Researcher: The target is the esterase TesA from Eubacteriales, possibly just one domain of it: MKLVAIGDSITEGYPFSRQESWVKYLAEELKCEVINQGIKGDFTKGMLERFERDVLTYMPTHVIVLGGANDAYEEISLKQVSENFRRMIELSKKKNIIPILGLPTPSLLPEEERFLEDYRKWLIEYAAKESILMIDFYSPFRLRINAGQAAELFVDEVHPSKMGYAFMGEIASQIWKSWKII

The starting design is a 92-residue minibinder: SRFREFIDELRAAVDRDEVDVDEIEEIFERMVEETGVAPGHTFMFDAPVELYREAKAATDDPDERRSLADDFRFHMVYLIFNLRQEAAARDQ

Where do they meet?

Modeller: All structures and outcomes here come from computational predictions of the interface, not from measurement. Residues numbered above 100 are the target's, and lower numbers are the binder's. The binder's third helix lies against target S139, P140, R142, L143 and N146, and also reaches I175 and S178. Its fourth helix runs past target K121, I124, A128, L133 and M134 toward W179.

Researcher: Binder G40, in the third helix, only grazes target Q174, I175 and S178. What does G40S do?

Modeller: The variant ranks worse than the start and has no reliable placement on the target. There may be little room for a side chain here, or the backbone may need glycine's flexibility.

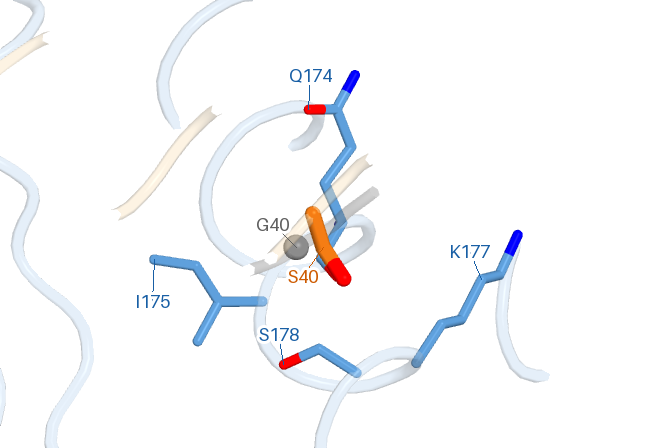
G40S near target Q174, I175 and S178, with the old side chain in gray, the new one in orange and target residues in blue. Here and below, any dashes link polar atoms that lie close in one sampled model; only those that persist from model to model count as bonds in the text.

Researcher: In the fourth helix, N82 hydrogen-bonds to target W179. How does N82F fare?

Modeller: It is disfavored by the calculation, which leaves the binder's position uncertain. Phenylalanine cannot make that hydrogen bond, and its ring may be too bulky beside the tryptophan.

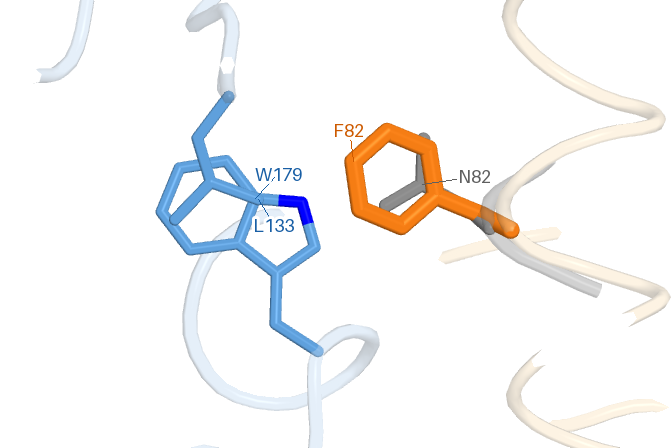
N82F beside target L133 and W179.

Researcher: L51 rests against target S139, R142 and L143, while E86 just brushes I181. What about L51I with E86K?

Modeller: The pair ranks far worse, and no dependable complex emerges. Isoleucine branches closer to the backbone than leucine and may fit poorly, while E86K reverses a charge. Either edit could be responsible.

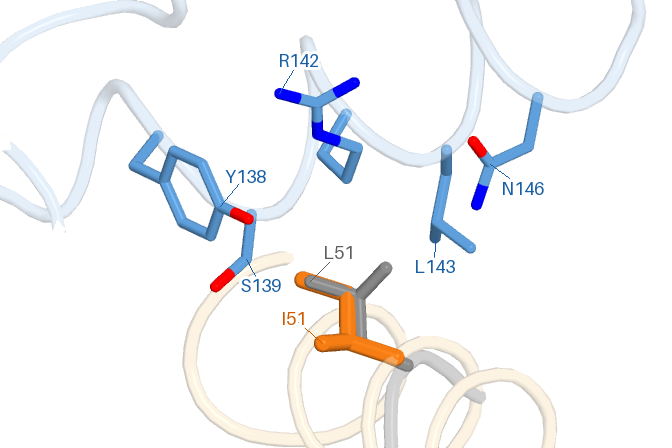
L51I among target S139, R142 and L143, with the variant laid onto the earlier design's pose.

Researcher: P48, in the third helix, touches target S139. What happens with P48M?

Modeller: Computed binding goes down, with no clear docking arrangement. Methionine usually suits a helix better, but this proline may set a local shape that presents its neighbors to the target.

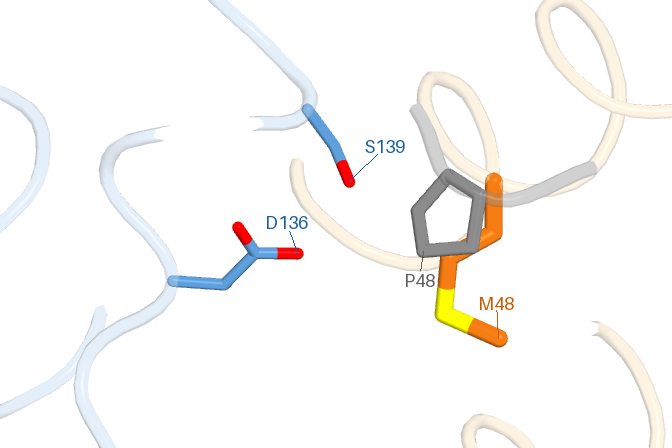
P48M near target D136 and S139.

Researcher: Next door, A47 sits against target S139 and P140. How about A47T?

Modeller: It is predicted to be very harmful, and the binder cannot be placed with confidence. The helix probably approaches the target too closely here for a branched side chain.

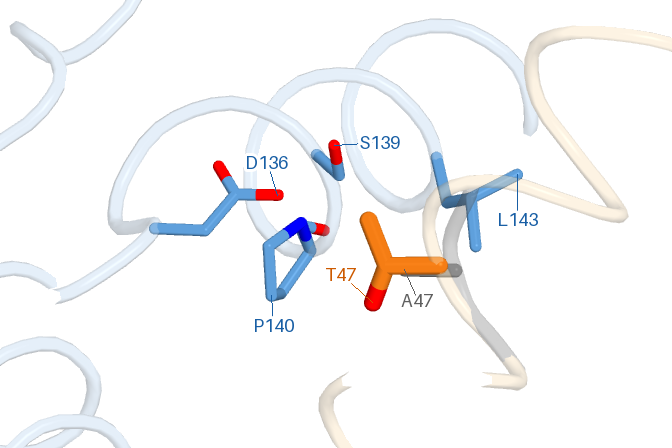
A47T by target S139 and P140, with the variant superimposed on the earlier design's pose.

Researcher: F43, also in the third helix, has no consistent contact with the target. What does F43L give?

Modeller: The modelled interface improves, making this variant the running best. L43 nestles against target I171 and I175. The smaller, more adaptable leucine seems to reach a hydrophobic patch that the rigid ring does not settle on.

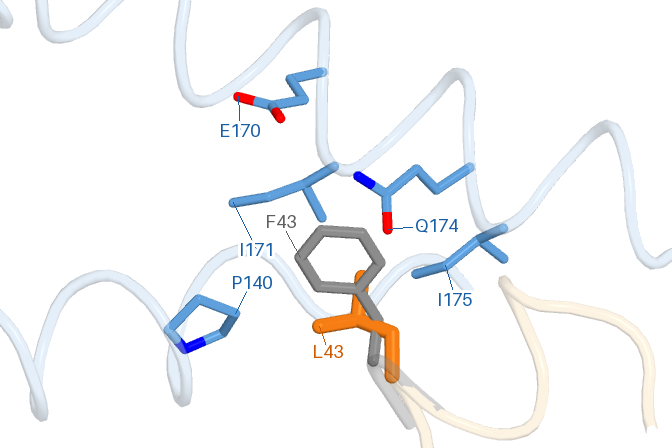
F43L with target I171, Q174 and I175.

Researcher: With L43 carried forward, what does A47V do to alanine's contact with target S139 and P140?

Modeller: This variant ranks far worse than the running best and yields no trustworthy pose. Valine has roughly threonine's shape without the hydroxyl, so the shared problem is probably branched bulk rather than polarity.

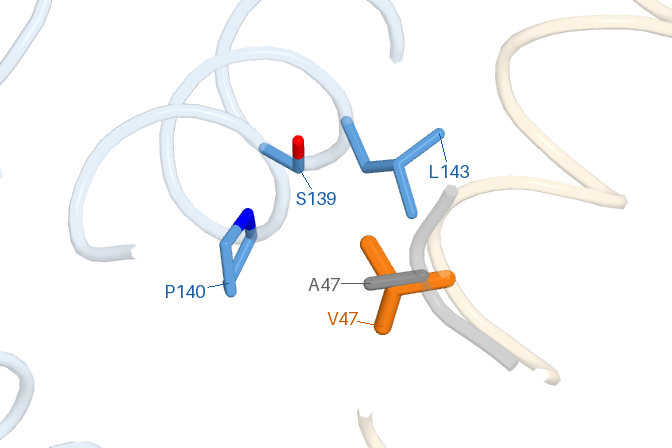
A47V facing target S139, P140 and L143.

Researcher: F81, in the fourth helix, covers target S131 and L133. And F81V?

Modeller: The modelled interface deteriorates. V81 still meets S131 but loses L133, suggesting that valine is too short to reach the hydrophobic partner of the ring.

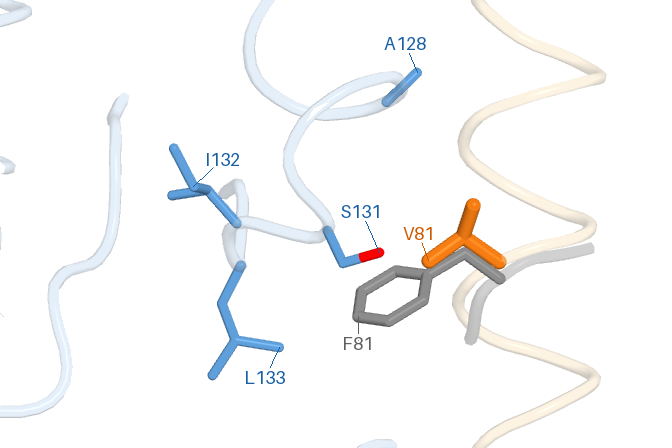
F81V beside target S131 and L133.

Researcher: L51 contacts target S139, R142 and L143, and H75 leans on I124. What comes of L51E with H75N?

Modeller: Computed binding drops steeply, and the binder has no well-defined placement. Glutamate might pair with R142, but it also brings charge next to the hydrophobic L143. Asparagine may cover I124 less well, so the loss cannot be assigned to one edit.

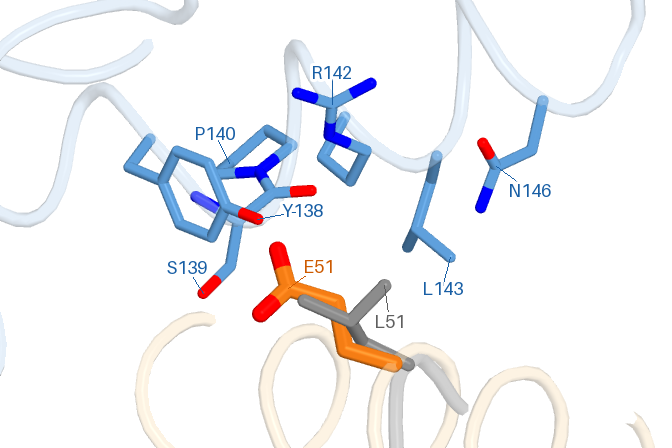
L51E near target S139, R142 and L143, with the variant overlaid on the earlier design's pose.

Researcher: And L51R alone, at that same patch of S139, R142 and L143?

Modeller: It is strongly disfavored by the calculation, again without a reliable pose. Arginine could be repelled by target R142. Taken together, the variants at this position are consistent with a need for leucine's shape and nonpolar character.

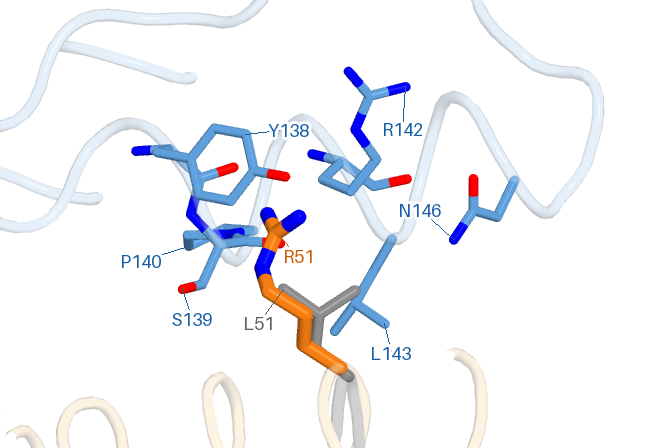
L51R near target Y138, R142 and L143, with the variant set onto the earlier design's pose.

Researcher: Back to N82 and its hydrogen bond to target W179. What does N82V do?

Modeller: It ranks better and joins L43 in the running best. V82 only lightly touches target S178 and W179, but binder H41 gains a hydrogen bond to the S178 backbone, and E86 gains packing and a salt bridge with target K180. A compact side chain may let these neighbors settle. The asparagine's bond appears dispensable, which points to size as phenylalanine's problem.

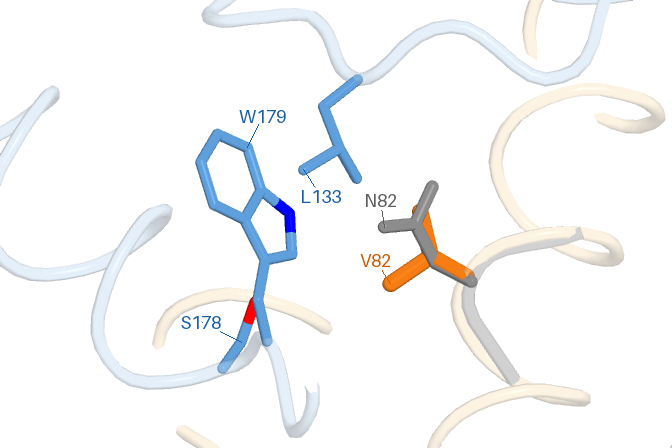
N82V with target L133, S178 and W179.

Researcher: R2, in the first helix, makes no lasting target contact, and E54 hydrogen-bonds to target N146. How do R2E and E54Q fare together?

Modeller: Computed binding goes up, and both edits are carried forward. Q54 keeps the bond to N146, E2 has no steady contact either, and binder Y78 loses its packing against target A127. These contacts don't explain the gain, and neither edit can be credited alone.

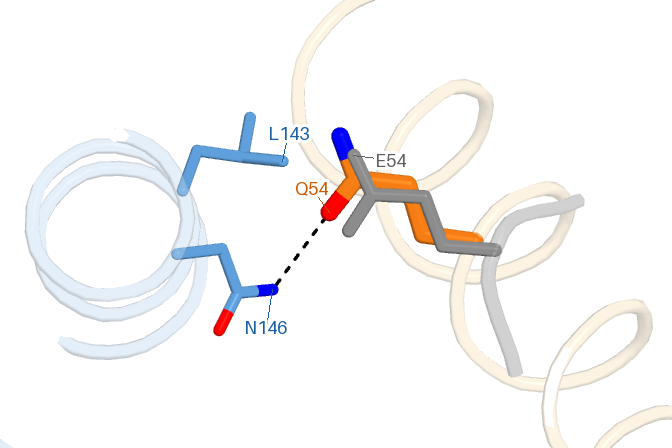
E54Q beside target L143 and N146.

Researcher: A47 still lies against target S139 and P140. What about A47S?

Modeller: It is predicted to be harmless, ranking about level, so the running best keeps alanine. Serine preserves both contacts. That fits a tight spot that accepts a small side chain, even a polar one, but not a branched one.

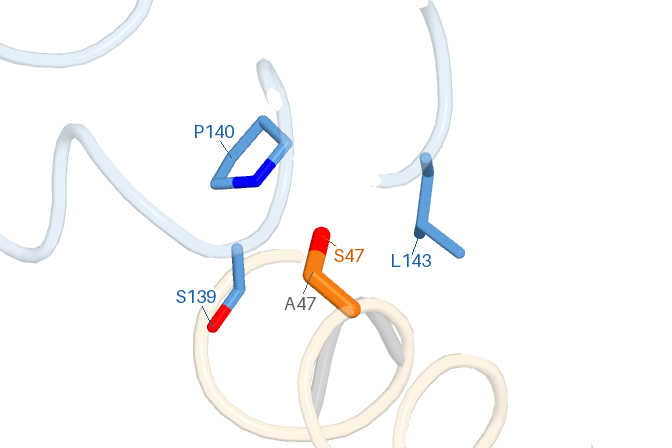
A47S against target S139 and P140.

Researcher: A89, near the binder's end, now touches target K180. What is the effect of A89Q?

Modeller: The variant ranks worse. Q89 still touches K180, and binder Y78 regains target A127, so the contacts offer no clear reason.

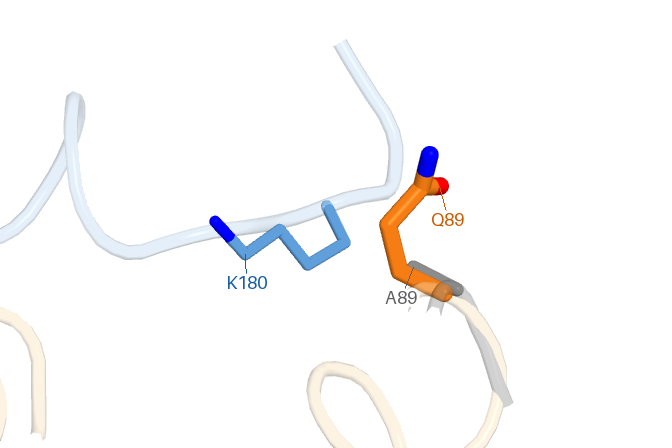
A89Q next to target K180.

Researcher: F81 still spans target S131 and L133. What does F81V do in the present running best?

Modeller: Here the modelled interface deteriorates sharply. V81 again keeps only S131. Although binder Y78 regains target A127, S67 loses its hydrogen bond to K121, and F74 comes away from I124 and A128. The ring at 81 may help seat much of the fourth helix.

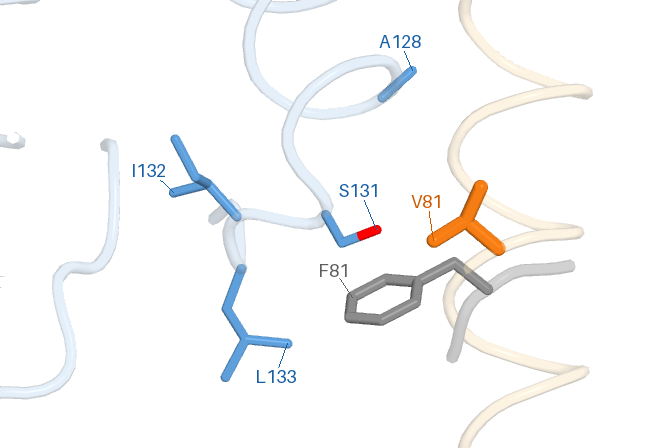
F81V with target A128, S131 and L133.

Researcher: G40 skims target Q174, I175 and S178, and S67 hydrogen-bonds to K121. What if G40S comes with S67D?

Modeller: The combination ranks far worse. S40 presses against Q174 and S178 and bonds to the Q174 backbone, while D67 has no stable contact despite the lysine's opposite charge. Binder H75 gains a hydrogen bond to target D136, and Y78 touches A127. However, A38 loses S178, H41 loses its bond to that residue's backbone, and L43 loses I175. Serine may displace its neighbors, though S67D could share the blame.

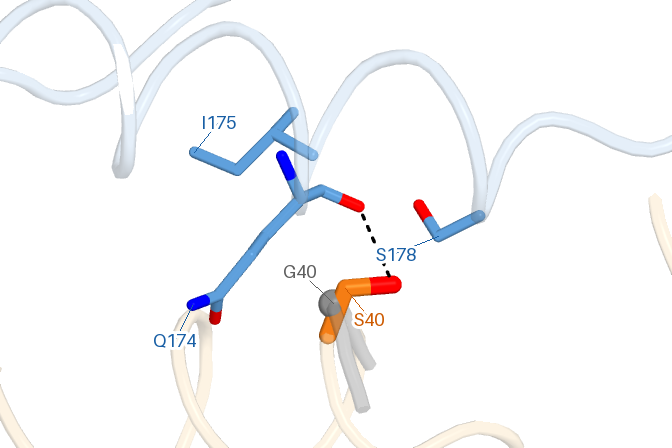
G40S beside target Q174, I175 and S178.

Researcher: H75 rests on target I124. How does H75K do?

Modeller: It is predicted to be harmful. K75 keeps I124 and adds a salt bridge with target D136 and a hydrogen bond to S139, but binder Y78 loses A128 and F81 loses L133. The new polar links apparently don't repay the lost packing and the cost of taking lysine out of water.

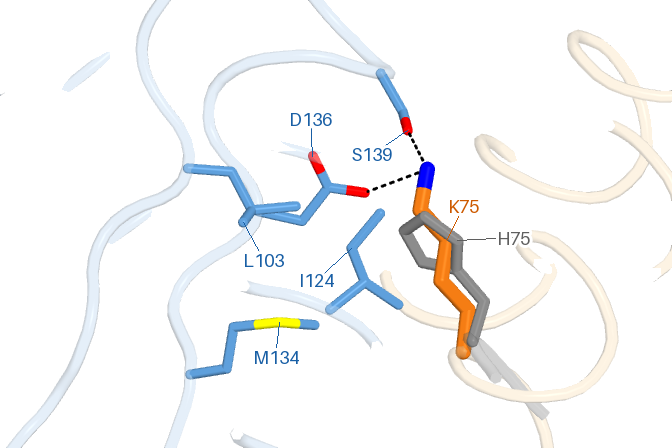
H75K among target I124, D136 and S139.

Researcher: P39 has only glancing contact with target Q174, as G40 does with Q174, I175 and S178. What about P39Y with G40L?

Modeller: Computed binding falls a long way. Y39 meets target S178 and K180, and L40 meets S178. Binder L43 adds P140 and Q174, and H75 adds M134. Yet A38 and H41 both lose their hold on S178, including the backbone hydrogen bond. The larger residues probably crowd them out, though the two edits can't be separated.

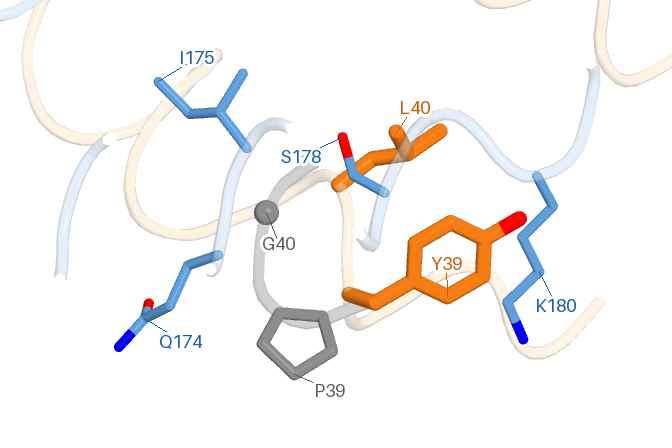
P39Y and G40L near target Q174, S178 and K180.

Researcher: Which design is best overall?

Modeller: The one carrying R2E, F43L, E54Q and N82V. It ranks far better than the start, and its interface is predicted with confidence: SEFREFIDELRAAVDRDEVDVDEIEEIFERMVEETGVAPGHTLMFDAPVELYRQAKAATDDPDERRSLADDFRFHMVYLIFVLRQEAAARDQ

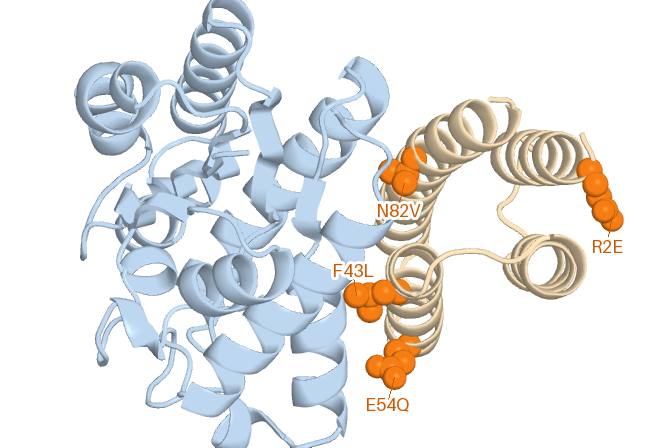
The final complex, with the target in pale blue, the binder in pale orange and the side chains that differ from the start as orange spheres.

Researcher: So what does this target want from a binder?

Modeller: The predictions favor closely fitted, mostly hydrophobic packing from two helices. On the third helix, that means leucine at 43 against target I171 and I175, alanine or serine at 47 against S139 and P140, and leucine at 51 against Y138, R142 and L143, with G40 and P48 retained. On the fourth, it means phenylalanine at 81 reaching L133, a compact valine at 82 beside W179, histidine rather than lysine at 75, and alanine rather than glutamine at 89. The rings of F74 and Y78 cover the target between I124 and M134, though no edit tests them.

Around that core, the modelled polar links run from binder H41 to target S178, Q54 to N146, S67 and D71 to K121, Y78 to M134 and W179, and E86 to K180. The predictions disfavor branching at 47, charge at 51, a short side chain at 81, a bulky ring at 82 and added bulk around 40. They also disfavor new contacts that come at the expense of the existing fit on L133 and S178.